Client: The target is a hemerythrin domain-containing protein from unclassified Minwuia: MTAQMTAEADSESSFRAEHDLIRAVCDRLEAIADALPVVPRRESFSELITLLQFGIPAHCRHEEAALKEALGRSKEGQAWLRQAAGLIIEEHHDNETIMLELAEALEEYGTRQDPARADALGYLIRHFFSQMRRHMAWEDQVIAELRLIRR

The starting nanobody, numbered sequentially, is: QVQLVESGGGSVQAGGSLRLSCAASGNKYPLVVRGWFRQGPGKEREGVASILSFAGTTYYTDSVKGRFTISQDNAKNTIYLQMNSLKPEDTAMYFCAGSSALTGRYLKESGYAYWGRGTQVTVSS

Structure prediction before any mutation:
């Protein structure tokens, strides 16, 4: 049972679940931005902050490891796979920079709830979820072609 | 210091039910992945069930599907394992585990940073 050897949290099922979770994070952040300057207390942000600081970066490392493994197996066609992997890694770096800034802004706003900072927070939130949604849409296509999601 | 404390273990006849609890404390960052593992006599520790806290997504090893249910109460920083239709082969030390990383290893020990001391479950025939 090869599917059982790779566990029920194998790369195909776990990537799909993780991408669905990240889409839910984007949806939650959009709702927060739409409600500004009114936001939940800091405690309601704590899981979002953890996901931005640690959870999603770990997901990115998980994807990068899978891409590296695919490169090691596929010597033919390496040029296009290497280029796609390079672009994905670059976008992960850019997204993670934004995620760290957003986590700090959410923590500050959750603590002080200063309405004067609402516009800046709203711009940062919308920048992040727009960029992340675009990133995942293109990434899902690359992973589907590499059969990482469908496995 | 992150502490995971299991409770609810005990002895039960085959066909019975038990509910395990795992309360987390001292975590600077919320645990976004929580899980249950078990180690039977002379066996390797194996994943039983896990949950992704934010989305509520769950995973189960095949031998417990339909019988065990993982759930969470985030207000109490606690996860549960409802174990129904217990069998003698479910006899094991049950461990709670947690992580702040989404690594795809949700039923594997390597996916978890924090561990409880365990609670014994014994199912007699």
């Amino acid at each position: 049972m090869t599917a059982q050897m790779t566990a029920e949290a194998d790369s195909e099922s776990s990537f799909r679940a993780e991408h669905d979770l990240i889409r839910a994070v984007c949806d939650r952040l959009e709702a927060i931005a739409d409600a500004l300057p009114v936001v939940p207390r800091r405690e309601s942000f704590s899981e979002l902050i953890t996901l931005l600081q640690f959870g999603i970066p770990a997901h990115c490392r998980h994807e990068e490891a899978a891409l590296k493994e695919a490169l090691g197996r596929s010597k033919e066609g390496q040029a296009w796979l290497r280029q796609a992997a390079g672009l994905i890694i670059e976008e992960h770096h850019d997204n993670e920079t934004i995620m760290l800034e957003l986590a700090e802004a959410l923590e500050e706003y959750g603590t002080r709830q200063d309405p004067a900072r609402a516009d800046a927070l709203g711009y940062l939130i919308r920048h992040f979820f727009s960029q992340m949604r675009r990133h995942m849409a293109w990434e899902d296509q690359v992973i589907a072609e590499l059969r990482l999601i469908r496995r | 210091q992150v502490q995971l404390v299991e409770s609810g273990g005990g002895s039960v006849q085959a066909g019975g039910s038990l509910r395990l609890s795992c309360a987390a404390s001292g975590n600077k960052y919320p645990l976004v992945v929580r899980g249950w593992f078990r180690q039977g006599p002379g066996k390797e520790r194996e994943g039983v069930a896990s949950i992704l806290s934010f989305a509520g997504t769950t995973y189960y090893t095949d031998s417990v599907k339909g019988r065990f249910t993982i759930s969470q109460d985030n207000a109490k920083n606690t996860i549960y394992l409802q174990m129904n239709s217990l069998k003698p082969e479910d006899t094991a030390m049950y461990f709670c585990a947690g992580s702040s990383a989404l690594t795809g290893r949700y039923l594997k020990e390597s996916g978890y940073a924090y561990w409880g001391r365990g609670t014994q479950v014994t199912v007699s025939s």

Consultant: All structures and binding outcomes here are computed, and none has been measured.

Client: In the binder's CDR3, L102 packs against target E18, L51 and G55, with backbone hydrogen bonds to G55 and H59. Does L102F disrupt association?

Consultant: Yes, severe disruption is predicted, with no reliable pose. The ring may be too bulky here.

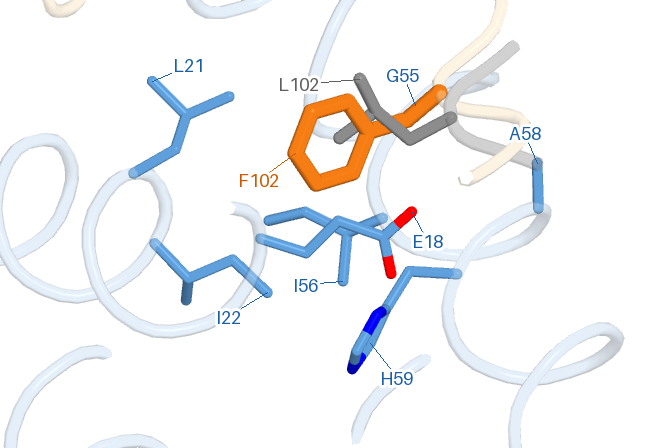
L102F near target E18, L21, G55 and H59, with the old side chain gray, the new one orange and target residues blue. Only one of the repeated predictions is pictured each time, with dashes for its possible hydrogen bonds; the description keeps to bonds found in a majority of the models.

Client: Binder F54, in CDR2, contacts target L21, A24, V25, R28, E47, L48 and L51, while S100 in CDR3 bonds backbone to backbone with G55. Does F54N/S100V improve on the reference, currently the starting design?

Consultant: No, predicted binding declines sharply. V100 adds packing on target T50 and F54. N54 hydrogen-bonds to R28 but loses A24, V25 and L48. Losing that hydrophobic cover probably hurts, though the mutations aren't separated.

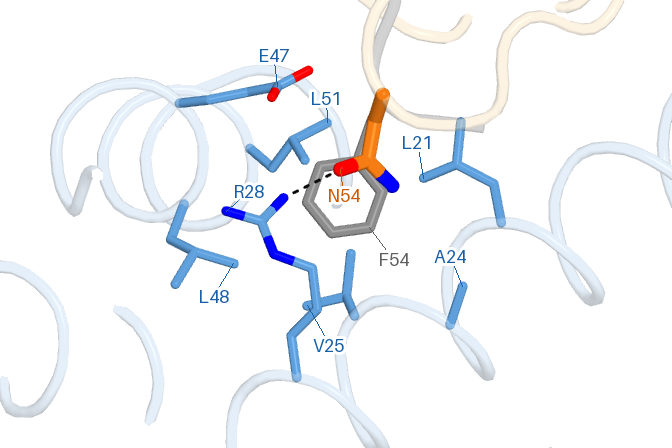
F54N among target L21, V25, R28 and L48.

Client: Next to binder L102, the T103 backbone bonds to target H62. Does L102E/T103V do anything to binding?

Consultant: Yes, it greatly weakens predicted binding, leaving no dependable pose. Glutamate may be repelled by target E18, but T103V could contribute.

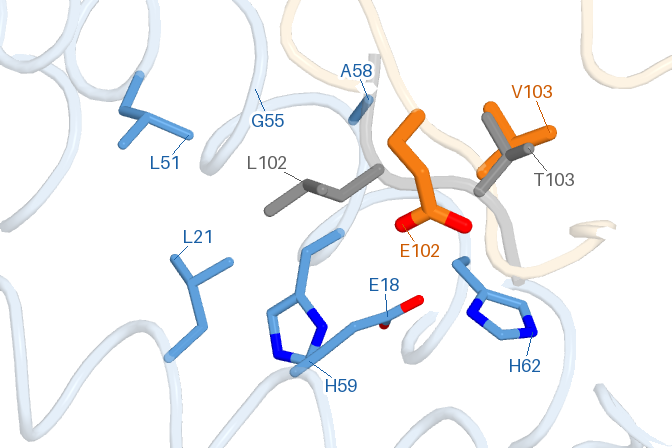
L102E/T103V laid onto the reference pose, near target E18, H59 and H62.

Client: Binder L102 lies against acidic target E18. Does L102K hold the target more firmly?

Consultant: No, far less firmly in the prediction, with no trustworthy placement. An opposite charge apparently cannot replace leucine's nonpolar fit.

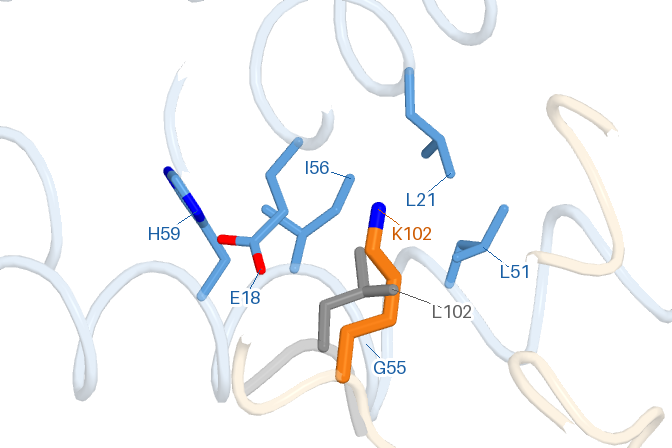
L102K laid onto the reference pose, near target E18 and L51.

Client: Binder P30, in CDR1, rests on target S46, E47 and T50, and L102 on E18, L51 and G55. Does P30K/L102Y disrupt association?

Consultant: Yes, badly, as modelled, and no clear pose emerges. Tyrosine may crowd the site as phenylalanine seems to, so P30K can't be judged separately.

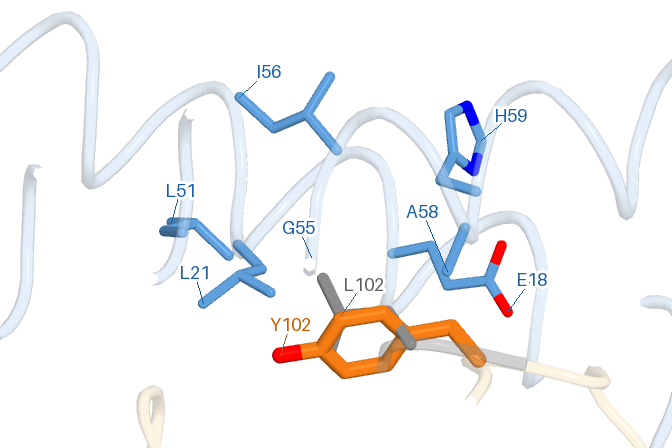
L102Y near target E18, L51 and H59.

Client: In CDR2, binder S53 hydrogen-bonds to target E47, and A55 touches L21. Does S53K/A55N bind better than the reference?

Consultant: Yes, predicted binding improves, making this the new reference. K53 packs against E47 and forms a salt bridge with it, while N55 keeps the L21 contact. The charge pair is a plausible cause, though neither mutation appears alone.

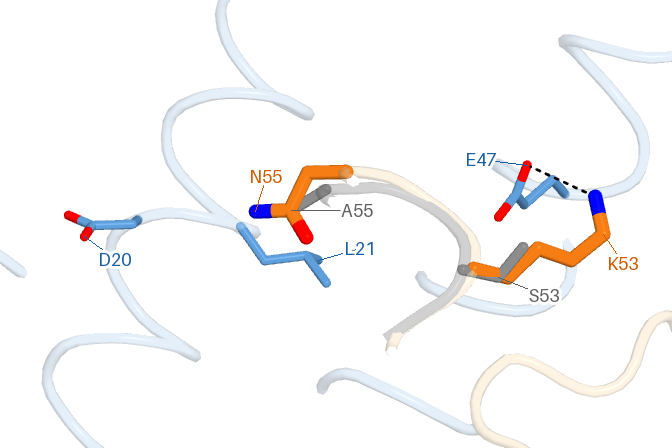
S53K/A55N beside target D20, L21 and E47.

Client: Binder S100 has only its backbone bond to target G55. Does S100F affect binding?

Consultant: Yes, it strengthens predicted binding and is carried forward. F100 keeps that bond and packs on target T50 and F54, probably burying surface that serine leaves exposed.

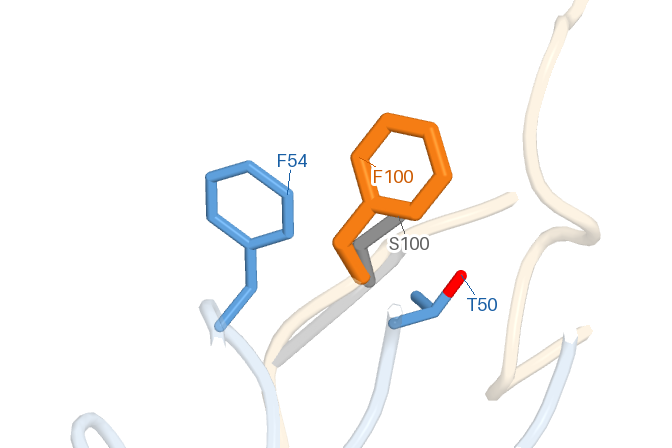
S100F beside target T50 and F54.

Client: In this reference, binder L102 also reaches target L21. Does L102F grip more firmly here?

Consultant: No, a much weaker hold is expected, again without a reliable pose. The gains elsewhere apparently don't compensate for a ring here.

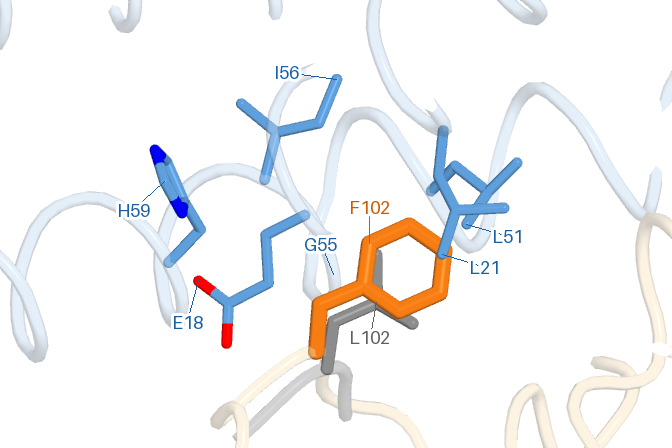
L102F among target E18, L21, L51 and H59.

Client: Binder L102 fills the space by target L21 and L51. Does shrinking it with L102A disrupt association?

Consultant: Yes, the predicted loss is large, and the pose becomes uncertain. Alanine probably leaves a gap, so backbone bonding alone seems insufficient.

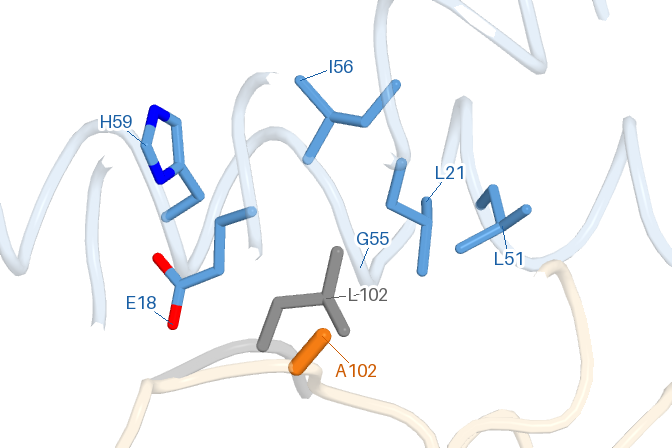
L102A laid onto the reference pose, near target L21 and L51.

Client: Binder F54 spans the target patch from L21 to L51. Does F54V improve binding?

Consultant: No, computed binding falls steeply. Valine keeps L21, E47 and L51 but misses A24, V25, R28 and L48, and binder L102 loses its L51 contact too. Being hydrophobic seems inadequate without the ring's reach.

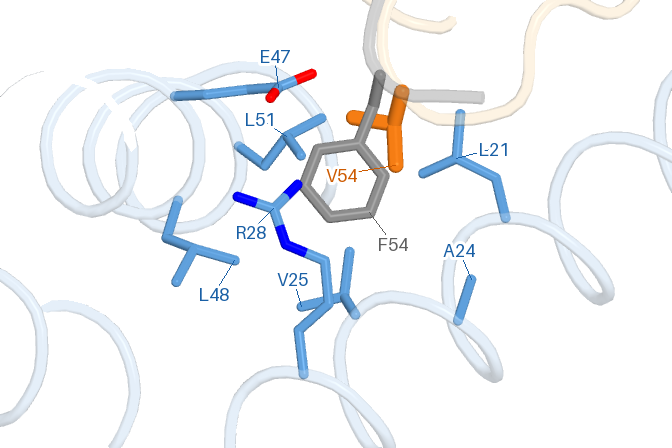
F54V among target L21, A24, V25 and L48.

Client: Back at binder L102, against target E18 and L21, does L102R change anything?

Consultant: Yes, predicted binding is far weaker, with no credible pose. Like lysine, arginine is probably too long and polar for this spot.

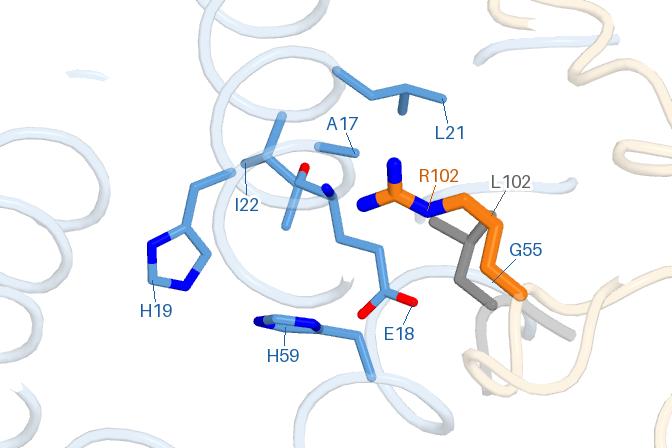
L102R laid onto the reference pose, near target E18, L21 and H59.

Client: In CDR3, binder Y106 packs on and hydrogen-bonds to target E18, and T103 has its backbone bond to H62. Does T103N/Y106N give a firmer hold?

Consultant: No, a far looser one is predicted, and the placement is unreliable. Asparagine may be too short to replace tyrosine at E18, though either mutation could be responsible.

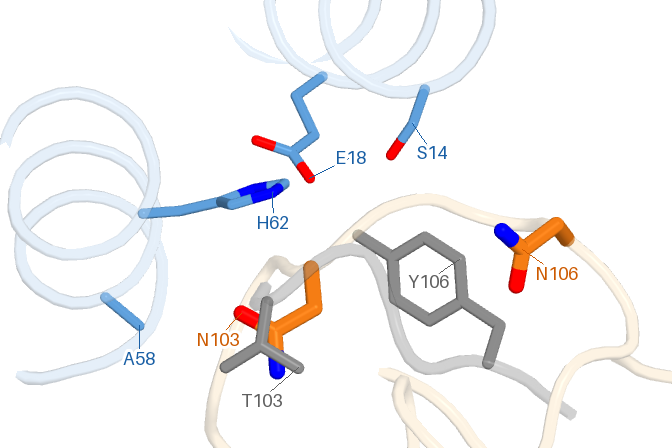
T103N/Y106N near target S14, E18 and H62.

Client: Does Y106H alone, at that same contact with target E18, disrupt association?

Consultant: Yes, heavily, according to the prediction. H106 only grazes target S14 and E18, and the hydrogen bond is gone. Tyrosine's length and hydroxyl both seem useful.

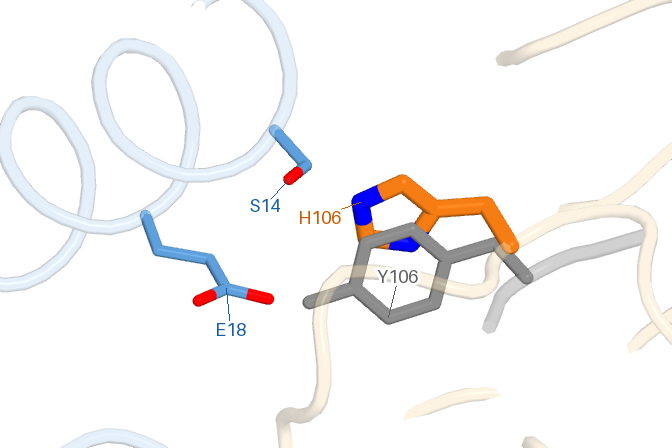
Y106H beside target S14 and E18.

Client: Besides its packing, binder F54 makes a backbone hydrogen bond to target E47. Does F54Y improve on the reference?

Consultant: No, predicted binding drops a long way. Y54 retains most of the packing but loses R28 and that bond. The hydroxyl may displace the ring in a snug, largely nonpolar site.

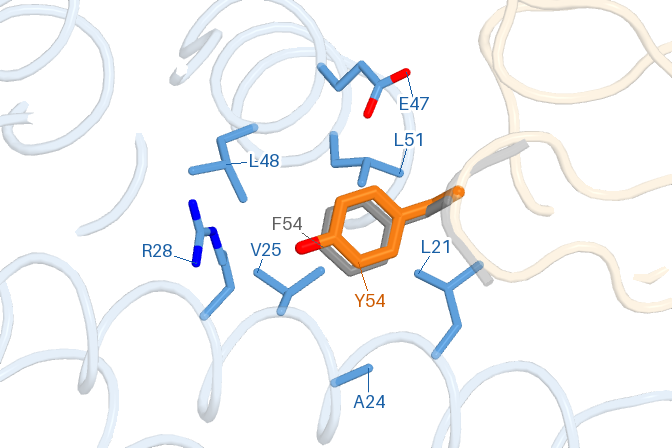
F54Y among target L21, V25, R28 and E47.

Client: Binder A101, in CDR3, just brushes target F54, G55 and A58. Does A101K make a difference?

Consultant: Yes, it strengthens modelled binding and joins the reference. K101 packs on A58, perhaps through its hydrocarbon stem. No salt bridge appears, so the contacts explain the gain only partly.

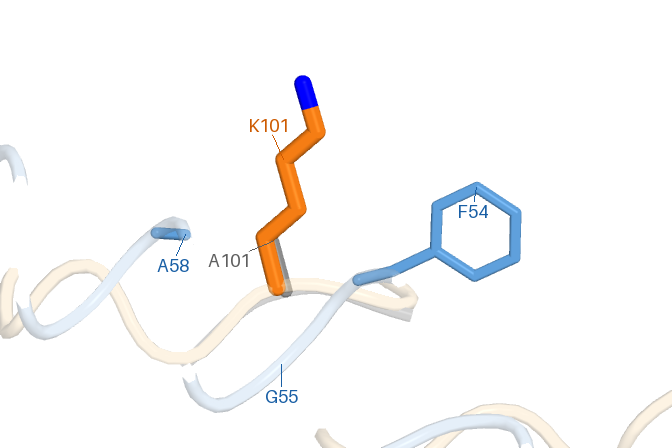
A101K beside target F54, G55 and A58.

Client: Binder F54 covers the patch around target V25, and Y106 holds E18. Does F54Y/Y106R bind more firmly?

Consultant: No, much less firmly by prediction, with no dependable pose. F54Y is already costly alone, so arginine's own effect is unclear.

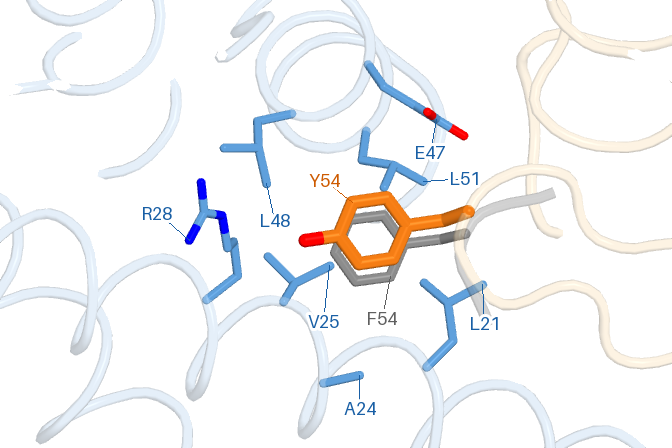
F54Y near target L21, V25 and L48.

Client: Binder Y59, in CDR2, lightly touches target S14 and A17, while L102 sits against E18, L21, L51 and G55. Does Y59W/L102I disrupt association?

Consultant: No, predicted association is essentially unaffected, and the reference stays. W59 packs on target A17. I102 keeps leucine's contacts and backbone bonds and adds packing on target H59. A branched side chain of the same size seems acceptable, though the two mutations could offset each other.

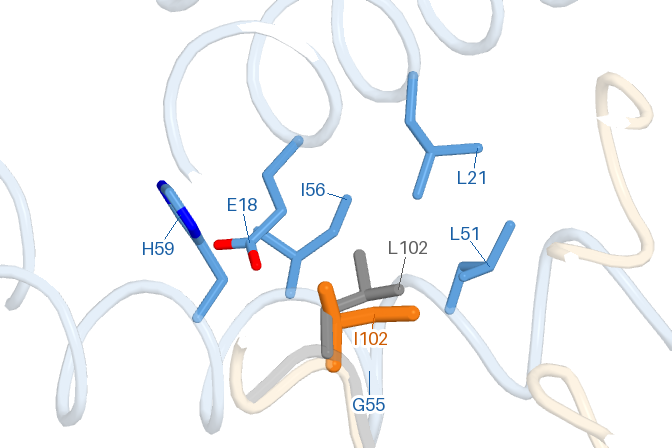
L102I among target E18, L21, L51 and H59.

Client: Which design is best overall?

Consultant: The one carrying S53K/A55N/S100F/A101K, predicted to bind far better than the start, with a confidently modelled interface: QVQLVESGGGSVQAGGSLRLSCAASGNKYPLVVRGWFRQGPGKEREGVASILKFNGTTYYTDSVKGRFTISQDNAKNTIYLQMNSLKPEDTAMYFCAGSFKLTGRYLKESGYAYWGRGTQVTVSS

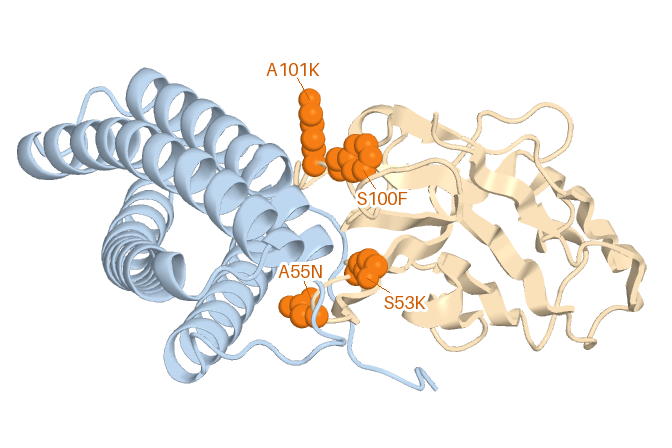
The final complex, with the target pale blue, the binder pale orange and side chains that differ from the start as orange spheres.

Client: What does this target want from a binder?

Consultant: The predictions favor three anchors. Binder position 54 wants phenylalanine across the helical patch around target L21, V25, L48 and L51. Position 102 wants leucine, or possibly isoleucine, with its backbone bonded to target G55 and H59. Position 106 wants tyrosine reaching target E18.

Around those, they favor phenylalanine at binder 100 against target T50 and F54, lysine at 101 against A58, and lysine at 53 paired with E47, accompanied by N55. They argue against shrinking the anchors, adding polarity at 54, or putting a ring or a charge at 102.